Reading the mutations of a nanobody designed against a Stackebrandtia protein

A methionine stands among the charged side chains of a helical patch, close to a strand with exposed hydrophobic residues. This is the site on the target, a putative quinol monooxygenase from Stackebrandtia, and the binder is a nanobody (VHH). Plausible as they may seem, all the structures and binding effects here are computed, not measured.

Target sequence: MVHVTVRARRDRRDEAIAALRRMQESTRRFDAGCLGYAFSVDLDDDCVFRCVETWRDIAALRAHLHADHMREPDAVLEETTTGPAAITVFDATAIDDWRAAVAADLSPIGRAPIPGTVWCRP

Starting nanobody: QVQLQESGGGLVQAGGSLRLSCAASGRTDSIYILGWFRQAPGTEREFVAAILTLLLDTYYADSVKGRFTISIDKAKNTVYLQMNSLKPEDTAVYYCAASNSPRDLDKYNYWGQGTQVTVSS

Modelled complex:
């Protein structure tokens, strides 16, 4: 799972959005193993955009990171944003039956019970 | 906004080993490529090695493959270049470089001052 945050320059916002739309469309079309890729605008700051990316495996994410279709949108975003993208990669597994998992005495690490501890670490 | 400080250069005999270090400071949370370049007198600066910080992919110039190893300690914001089986043609000033790009190995935003490596016959 990948989290991306970008901030558009106020005076270049429409150009940044256009580049983000091209990036989203080409990723969905050309990156095999993309399970989810969508930009959203922040409710409090309409120059802030976030993407939550879901990939089948690390090989799929690696192929995306090197994909030629990312070059043009990246070049536009470099000129139309206030700084570099904030990118964080997570090794995460969805819990399909989370109500059952929360009701059971589950540890996300080592199967030992963890009273009052953190379920996940970044 | 990012500062790079190389260390570990010096004089070594051919066949010897040397480890270079580069400490990054400042706004390092958006550094996605760390690399090493070198320049000998009268030549253009050439790529040596790079590491992508997100997935730790490594890249090497053909002239150093199998002899040099790039690695990173993310906790210390430090990149290393382990240089083994050194040859006189490895003699150069070695530069640390950093990029805000997550993928473009041809683009580096920040450069260190360089450290001299001299390999004697």
């Amino acid at each position: 799972m990948v989290h991306v945050t970008v901030r558009a320059r106020r005076d270049r916002r429409d150009e940044a959005i256009a580049a983000l739309r091209r990036m989203q469309e080409s990723t969905r079309r050309f990156d095999a193993g993309c399970l989810g890729y969508a930009f959203s605008v922040d409710l409090d700051d309409d120059c802030v955009f976030r993407c939550v990316e879901t990939w089948r495996d690390i090989a799929a994410l690696r192929a995306h990171l090197h994909a030629d279709h990312m070059r043009e949108p990246d070049a536009v975003l470099e000129e139309t944003t206030t700084g570099p993208a904030a990118i964080t990669v997570f090794d995460a597994t969805a819990i399909d039956d989370w109500r059952a998992a929360v009701a059971a005495d589950l540890s996300p690490i080592g199967r030992a019970p963890i009273p009052g501890t953190v379920w996940c670490r970044p | 906004q990012v500062q790079l400080q190389e260390s570990g250069g010096g004089l070594v005999q051919a066949g010897g080993s040397l480890r270079l270090s580069c400490a990054a400071s400042g706004r390092t949370d958006s550094i996605y490529i760390l690399g090493w370049f070198r320049q000998a007198p009268g030549t253009e600066r050439e790529f040596v090695a790079a590491i992508l910080t997100l997935l730790l992919d490594t890249y090497y110039a053909d002239s150093v493959k199998g002899r040099f190893t790039i690695s990173i300690d993310k906790a210390k914001n430090t990149v290393y270049l382990q240089m083994n089986s050194l040859k006189p043609e490895d003699t150069a000033v070695y530069y640390c470089a950093a990029s805000n790009s997550p993928r473009d190995l041809d683009k580096y935003n920040y450069w260190g001052q360089g450290t001299q490596v001299t390999v004697s016959s």

Numbering runs sequentially along each chain rather than following an antibody scheme. Every mutation is in the nanobody, and each variant is built on and compared with the reference, the best design so far.

Q: Tyr32 in CDR1 hydrogen-bonds to the backbone of target Ala85 and Ile87 and rests against Ile87. Tyr59 in CDR2 hydrogen-bonds to target His66. Does Y32V/Y59M strengthen the nanobody's hold?

A: No, predicted binding gets far weaker, with no reliable pose. Neither replacement has a hydroxyl, so lost hydrogen bonds are a plausible cause, though the two mutations cannot be judged separately.

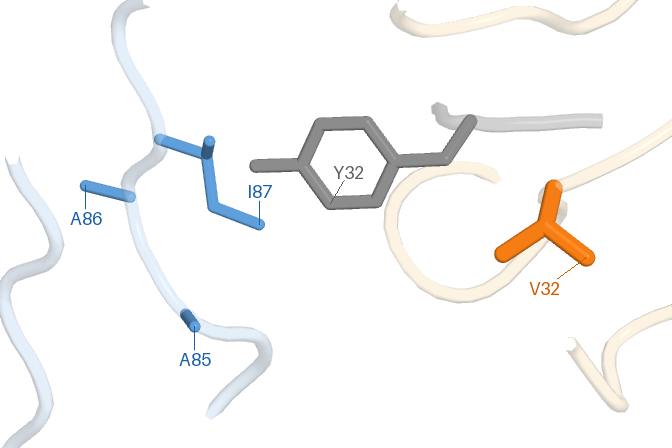
Y32V near target Ala85, Ala86 and Ile87, with the old side chain gray, the new one orange and the target's residues blue. Throughout, dashed lines are the polar contacts of just the one model drawn; the description keeps to bonds found in a majority of the models.

Q: Arg103 in CDR3 lies against target Leu65 and Met70, hydrogen-bonds to the Leu65 backbone and forms a salt bridge with Asp74. What's the verdict on R103S?

A: Unfavourable, with much weaker predicted binding and no dependable placement on the target. Serine is probably too short to cover the hydrophobic patch or replace arginine's polar contacts.

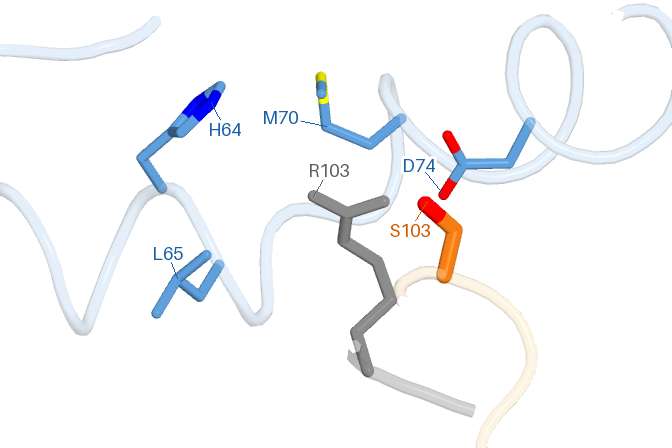
R103S with target His64, Leu65, Met70 and Asp74.

Q: Leu55 in CDR2 nestles among target Ile58, Leu61, Arg62 and Leu65, while Tyr32 holds the strand backbone. Characterise the outcome of Y32M/L55W.

A: Severely impaired binding is predicted, and the pose is uncertain. Methionine cannot reproduce tyrosine's hydrogen bonding, and tryptophan may crowd the space leucine fills. Either could be responsible.

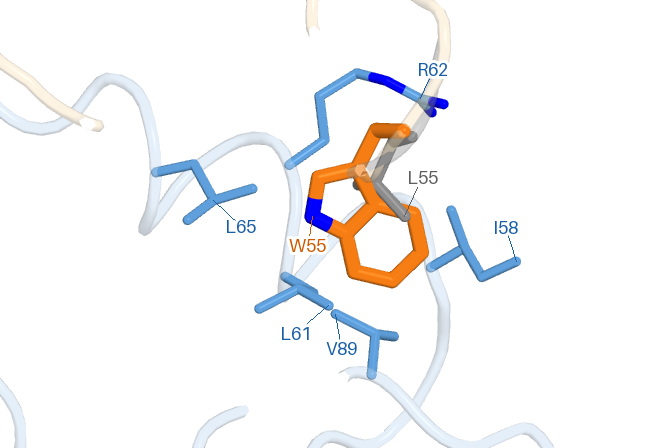
L55W with target Ile58, Leu61, Arg62, Leu65 and Val89.

Q: Ser30 in CDR1 touches target Pro84, Leu52 in CDR2 grazes His66, and Tyr32 and Tyr59 make their hydrogen bonds to the target. True or false: with S30N/Y32F/L52A/Y59P, the nanobody binds less well than the reference.

A: True, it is predicted to bind far less well, without a convincing pose. Both tyrosine hydroxyls disappear, and proline may distort the backbone beside CDR2, but no single mutation can be blamed.

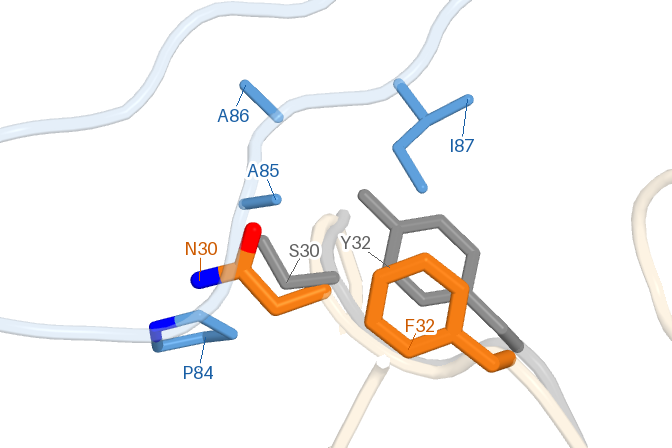
Y32F and S30N with target Pro84, Ala85, Ala86 and Ile87.

Q: Ser30 sits against target Pro84, and Leu54 in CDR2 against the strand's Ile87 and Val89. Does S30W/L54F bind more tightly than the reference?

A: No, much less tightly in the prediction, which finds no trustworthy pose. Both side chains grow, so one or both may be too bulky for the surface they face.

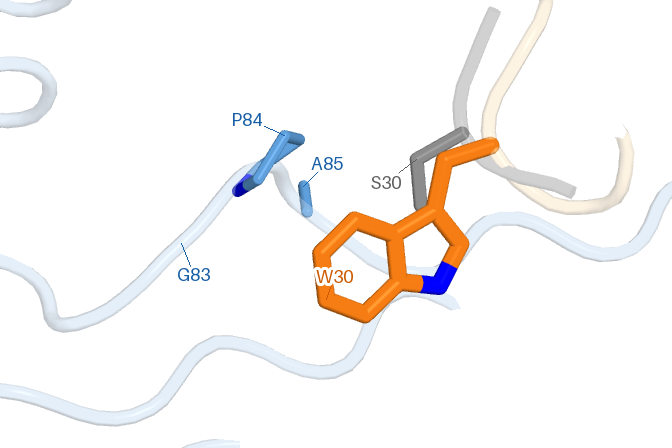
S30W with target Gly83, Pro84 and Ala85.

Q: Asn109 in CDR3 makes no lasting contact with the target. What would you expect from N109K?

A: Expect stronger binding, according to the prediction. Lys109 makes no lasting contact either, but the nanobody's Asp104 gains a salt bridge with target Arg71. The effect may be indirect, through the shape or charge of CDR3; the contacts at 109 do not explain it. N109K joins the reference.

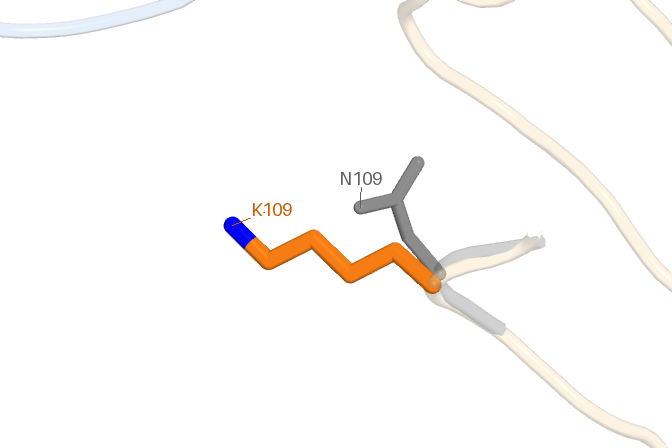
N109K, with no target residue close enough to be drawn.

Q: Leu55 fits against target Ile58, Leu61, Arg62 and Leu65, and Arg103 spans Leu65, Met70 and Asp74. Does L55F/R103Q strengthen the nanobody's hold?

A: No, predicted binding gets far weaker, and no pose is credible. A rigid ring may fit poorly at 55, while glutamine shortens the reach at 103 and removes its charge. Their shares are unknown.

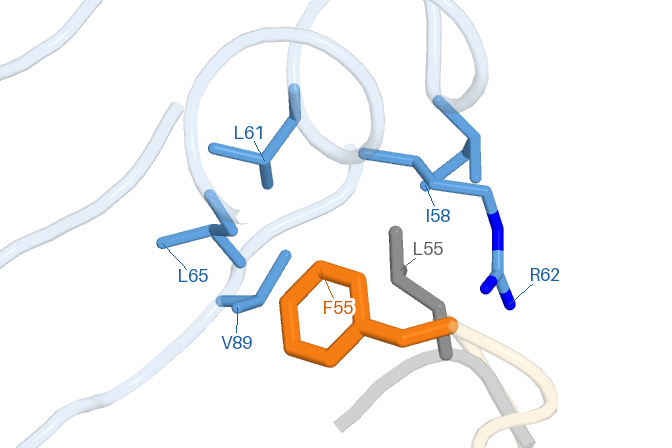
L55F with target Ile58, Leu61, Arg62, Leu65 and Val89.

Q: Arg103 covers target Leu65 and Met70 and pairs with Asp74, whereas Asp106, also in CDR3, has no regular partner on the target. What's the verdict on R103Y/D106Y?

A: Favourable: predicted binding improves. Tyr103 lies against target Leu65, Met70 and Asp74, and its backbone hydrogen-bonds to Arg71. The nanobody's Ser101 now hydrogen-bonds to Asp74 and its Pro102 meets Leu65, although the salt bridges from 103 and 104 are gone.

A broad ring plausibly suits the hydrophobic patch, with Ser101 supplying a polar partner for Asp74. Tyr106 makes no steady contact, yet an indirect contribution cannot be excluded. Both mutations are carried forward.

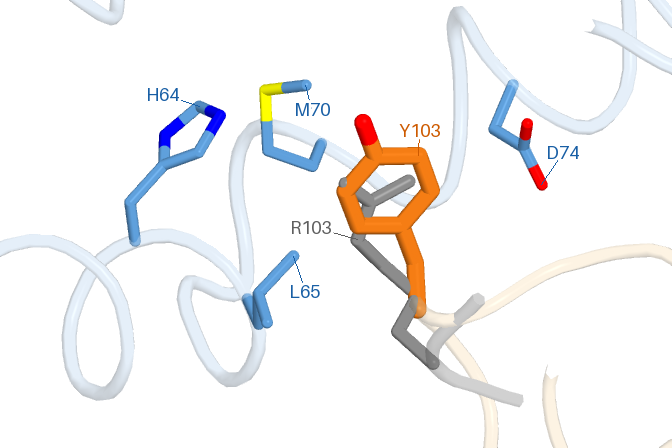
R103Y with target His64, Leu65, Met70 and Asp74.

Q: Tyr59 both rests on and hydrogen-bonds to target His66, while Asp104 in CDR3 now only brushes Arg71. Characterise the outcome of Y59F/D104T.

A: Impaired binding is predicted. Phe59 still rests on His66 but loses the hydrogen bond, and Thr104 has no persistent contact. The hydroxyl at 59 probably helps, although losing a negative charge near Arg71 could also matter.

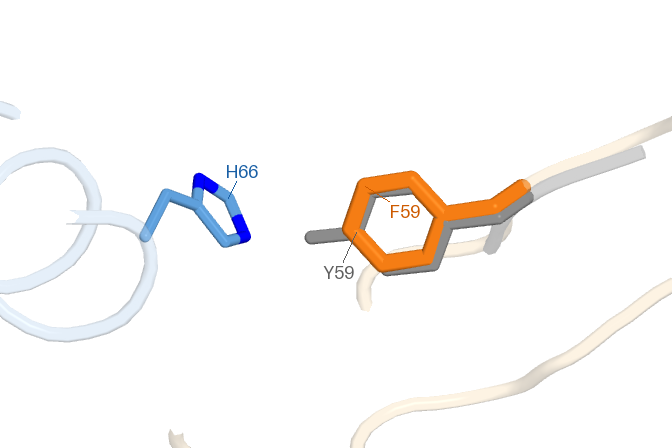
Y59F with target His66.

Q: Tyr32 grips the target backbone at Ala85 and Ile87, and Tyr103 covers Leu65, Met70 and Asp74. True or false: with Y32P/Y103I, the nanobody binds less well than the reference.

A: True, predicted binding falls sharply and the pose becomes unreliable. Proline cannot donate a hydrogen bond and may bend CDR1, while isoleucine lacks the ring's reach. Both sides of the interface may suffer.

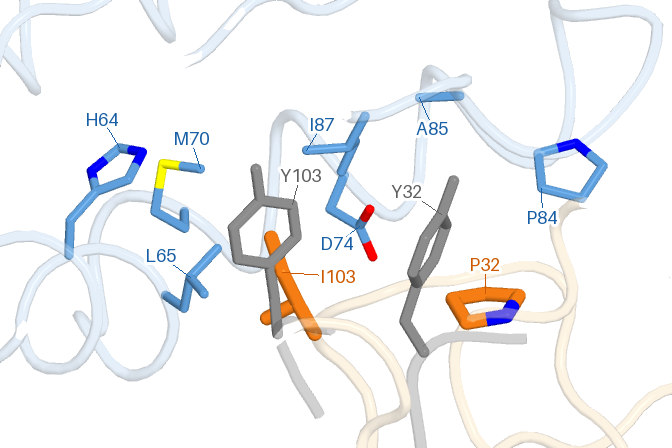
Y103I and Y32P with target Leu65, Met70, Asp74, Pro84, Ala85 and Ile87.

Q: Leu55 remains among target Ile58, Leu61, Arg62 and Leu65. Does L55W on its own bind more tightly than the reference?

A: No, far less tightly by prediction, with no settled pose. Here the mutation is isolated, so tryptophan is enough to do the damage. The site probably fits leucine too closely to admit a large ring, which is also consistent with the variant carrying L55F.

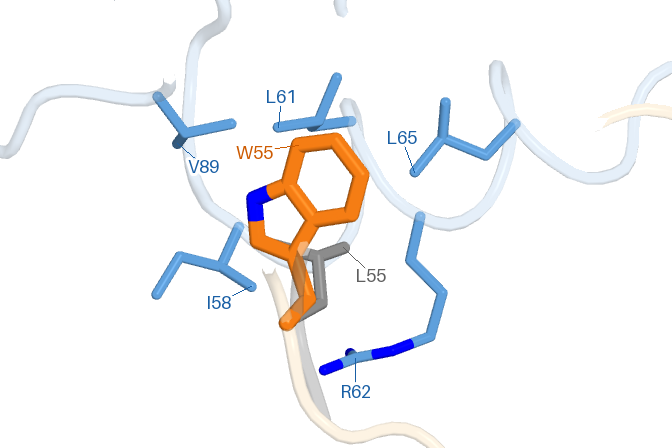
L55W with target Ile58, Leu61, Arg62, Leu65 and Val89.

Q: Ser101 in CDR3 hydrogen-bonds to target Asp74, and Tyr103 lies across Leu65, Met70 and Asp74. What would you expect from S101W/Y103K?

A: Expect much weaker binding, as the model gives no reliable pose. Tryptophan may not fit where the small serine meets Asp74. Lysine restores a positive charge at 103 but lacks the flat surface shared by arginine and tyrosine. Either could explain the loss.

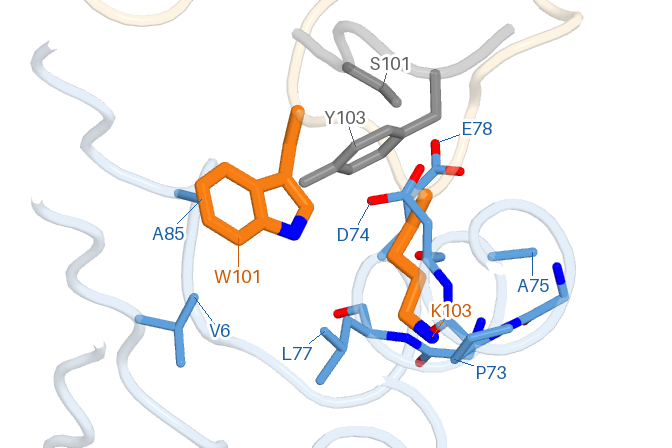
Y103K and S101W with target residues including Pro73, Asp74, Ala75 and Glu78.

Q: Ser30 and CDR3's Asn100 touch target Pro84, Leu52 skims Leu65, and CDR3's Lys107 forms a salt bridge with Glu78. Does S30G/L52Q/N100W/K107R strengthen the nanobody's hold?

A: Yes, it strengthens predicted binding. Trp100 spreads over target Glu78, Gly83 and Pro84. Arg107 forms salt bridges with both Asp74 and Glu78 and touches Ala75, and Tyr32 gains packing against Ala85. Gly30 only grazes Pro84 and Ala85, as Gln52 does Leu65.

Tryptophan's broad face plausibly suits the glycine and proline of the target loop, and arginine's forked tip can engage acids a helical turn apart. Neither is isolated, so the credit belongs to the set, and all four mutations enter the reference.

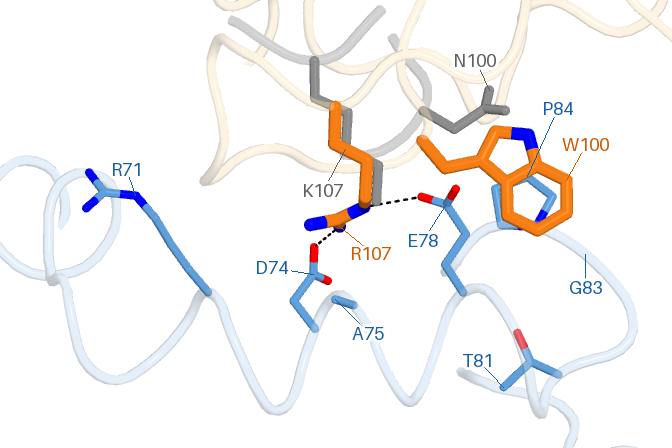
K107R and N100W with target Asp74, Ala75, Glu78, Gly83 and Pro84.

Q: Asp57 in CDR2 forms a salt bridge with target Arg62, and Tyr59 bonds to His66. Trp100 covers Glu78, Gly83 and Pro84, and Tyr103 covers Leu65, Met70 and Asp74. What's the verdict on D57K/Y59I/W100F/Y103F?

A: Unfavourable, with far weaker predicted binding and no convincing pose. Lysine would put a positive charge opposite Arg62, and isoleucine cannot hydrogen-bond to His66. With so much altered, this says little about either phenylalanine alone.

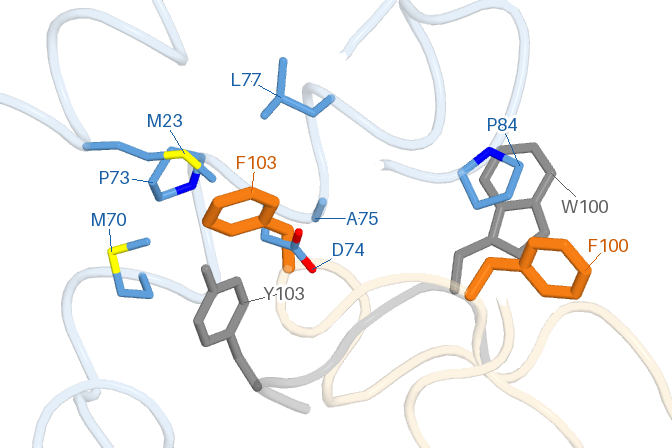
Y103F and W100F with target residues including Met70, Asp74, Ala75 and Pro84.

Q: Gly30 lightly touches target Pro84 and Ala85, and Leu54 leans on Ile87 and Val89. Characterise the outcome of G30F/L54E.

A: Greatly impaired binding is predicted, with the placement uncertain. Glutamate would press a charge against hydrophobic side chains, and phenylalanine may crowd the target loop. As with S30W/L54F, the two positions change together, so their effects stay entangled.

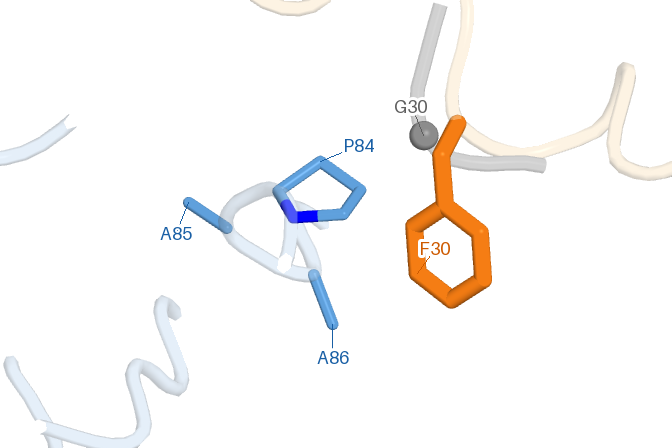
G30F with target Pro84, Ala85 and Ala86.

Q: Arg107 pairs with target Asp74 and Glu78 and rests on Ala75. True or false: with R107V, the nanobody binds less well than the reference.

A: True, it is predicted to bind far less well. Val107 keeps no steady contact with the target. Lysine and arginine both reach Glu78, which suggests that this position needs length and positive charge, and valine offers neither.

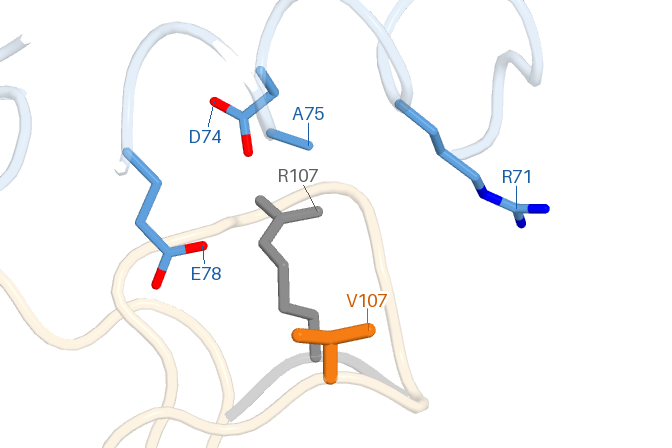
R107V with target Arg71, Asp74, Ala75 and Glu78.

The best design overall carries S30G/L52Q/N100W/R103Y/D106Y/K107R/N109K. It is predicted to bind far better than the starting nanobody, and its interface is modelled with confidence.

Final nanobody: QVQLQESGGGLVQAGGSLRLSCAASGRTDGIYILGWFRQAPGTEREFVAAIQTLLLDTYYADSVKGRFTISIDKAKNTVYLQMNSLKPEDTAVYYCAASWSPYDLYRYKYWGQGTQVTVSS

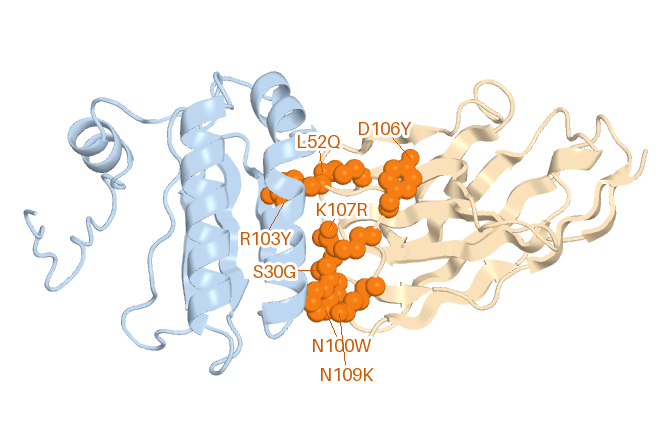
The final complex, with the target pale blue, the binder pale orange and the side chains that differ from the start as orange spheres.

Along the target's strand, the predictions favour Tyr32 bonding to the backbone of Ala85 and Ile87, with Leu54 and Pro102 supplying hydrophobic packing. On the helical side they favour a compact Leu55 among Ile58, Leu61, Arg62 and Leu65, an acidic Asp57 opposite Arg62, and Tyr59 offering its hydroxyl to His66.

In CDR3, they favour a broad Trp100 over target Gly83 and Pro84, a small, polar Ser101 beside Asp74, a long, flat side chain such as Tyr103 across Leu65 and Met70, and a long, positive Arg107 facing Asp74 and Glu78. Lys109 helps in the model without steady contact.

The clearest things to avoid, each predicted to be harmful alone, are tryptophan at 55, serine at 103 and valine at 107. Combined mutations also argue, less firmly, against replacing Tyr32 or Tyr59, adding bulk at 30 or 101, putting a ring or charge at 54, and reversing the charge at 57.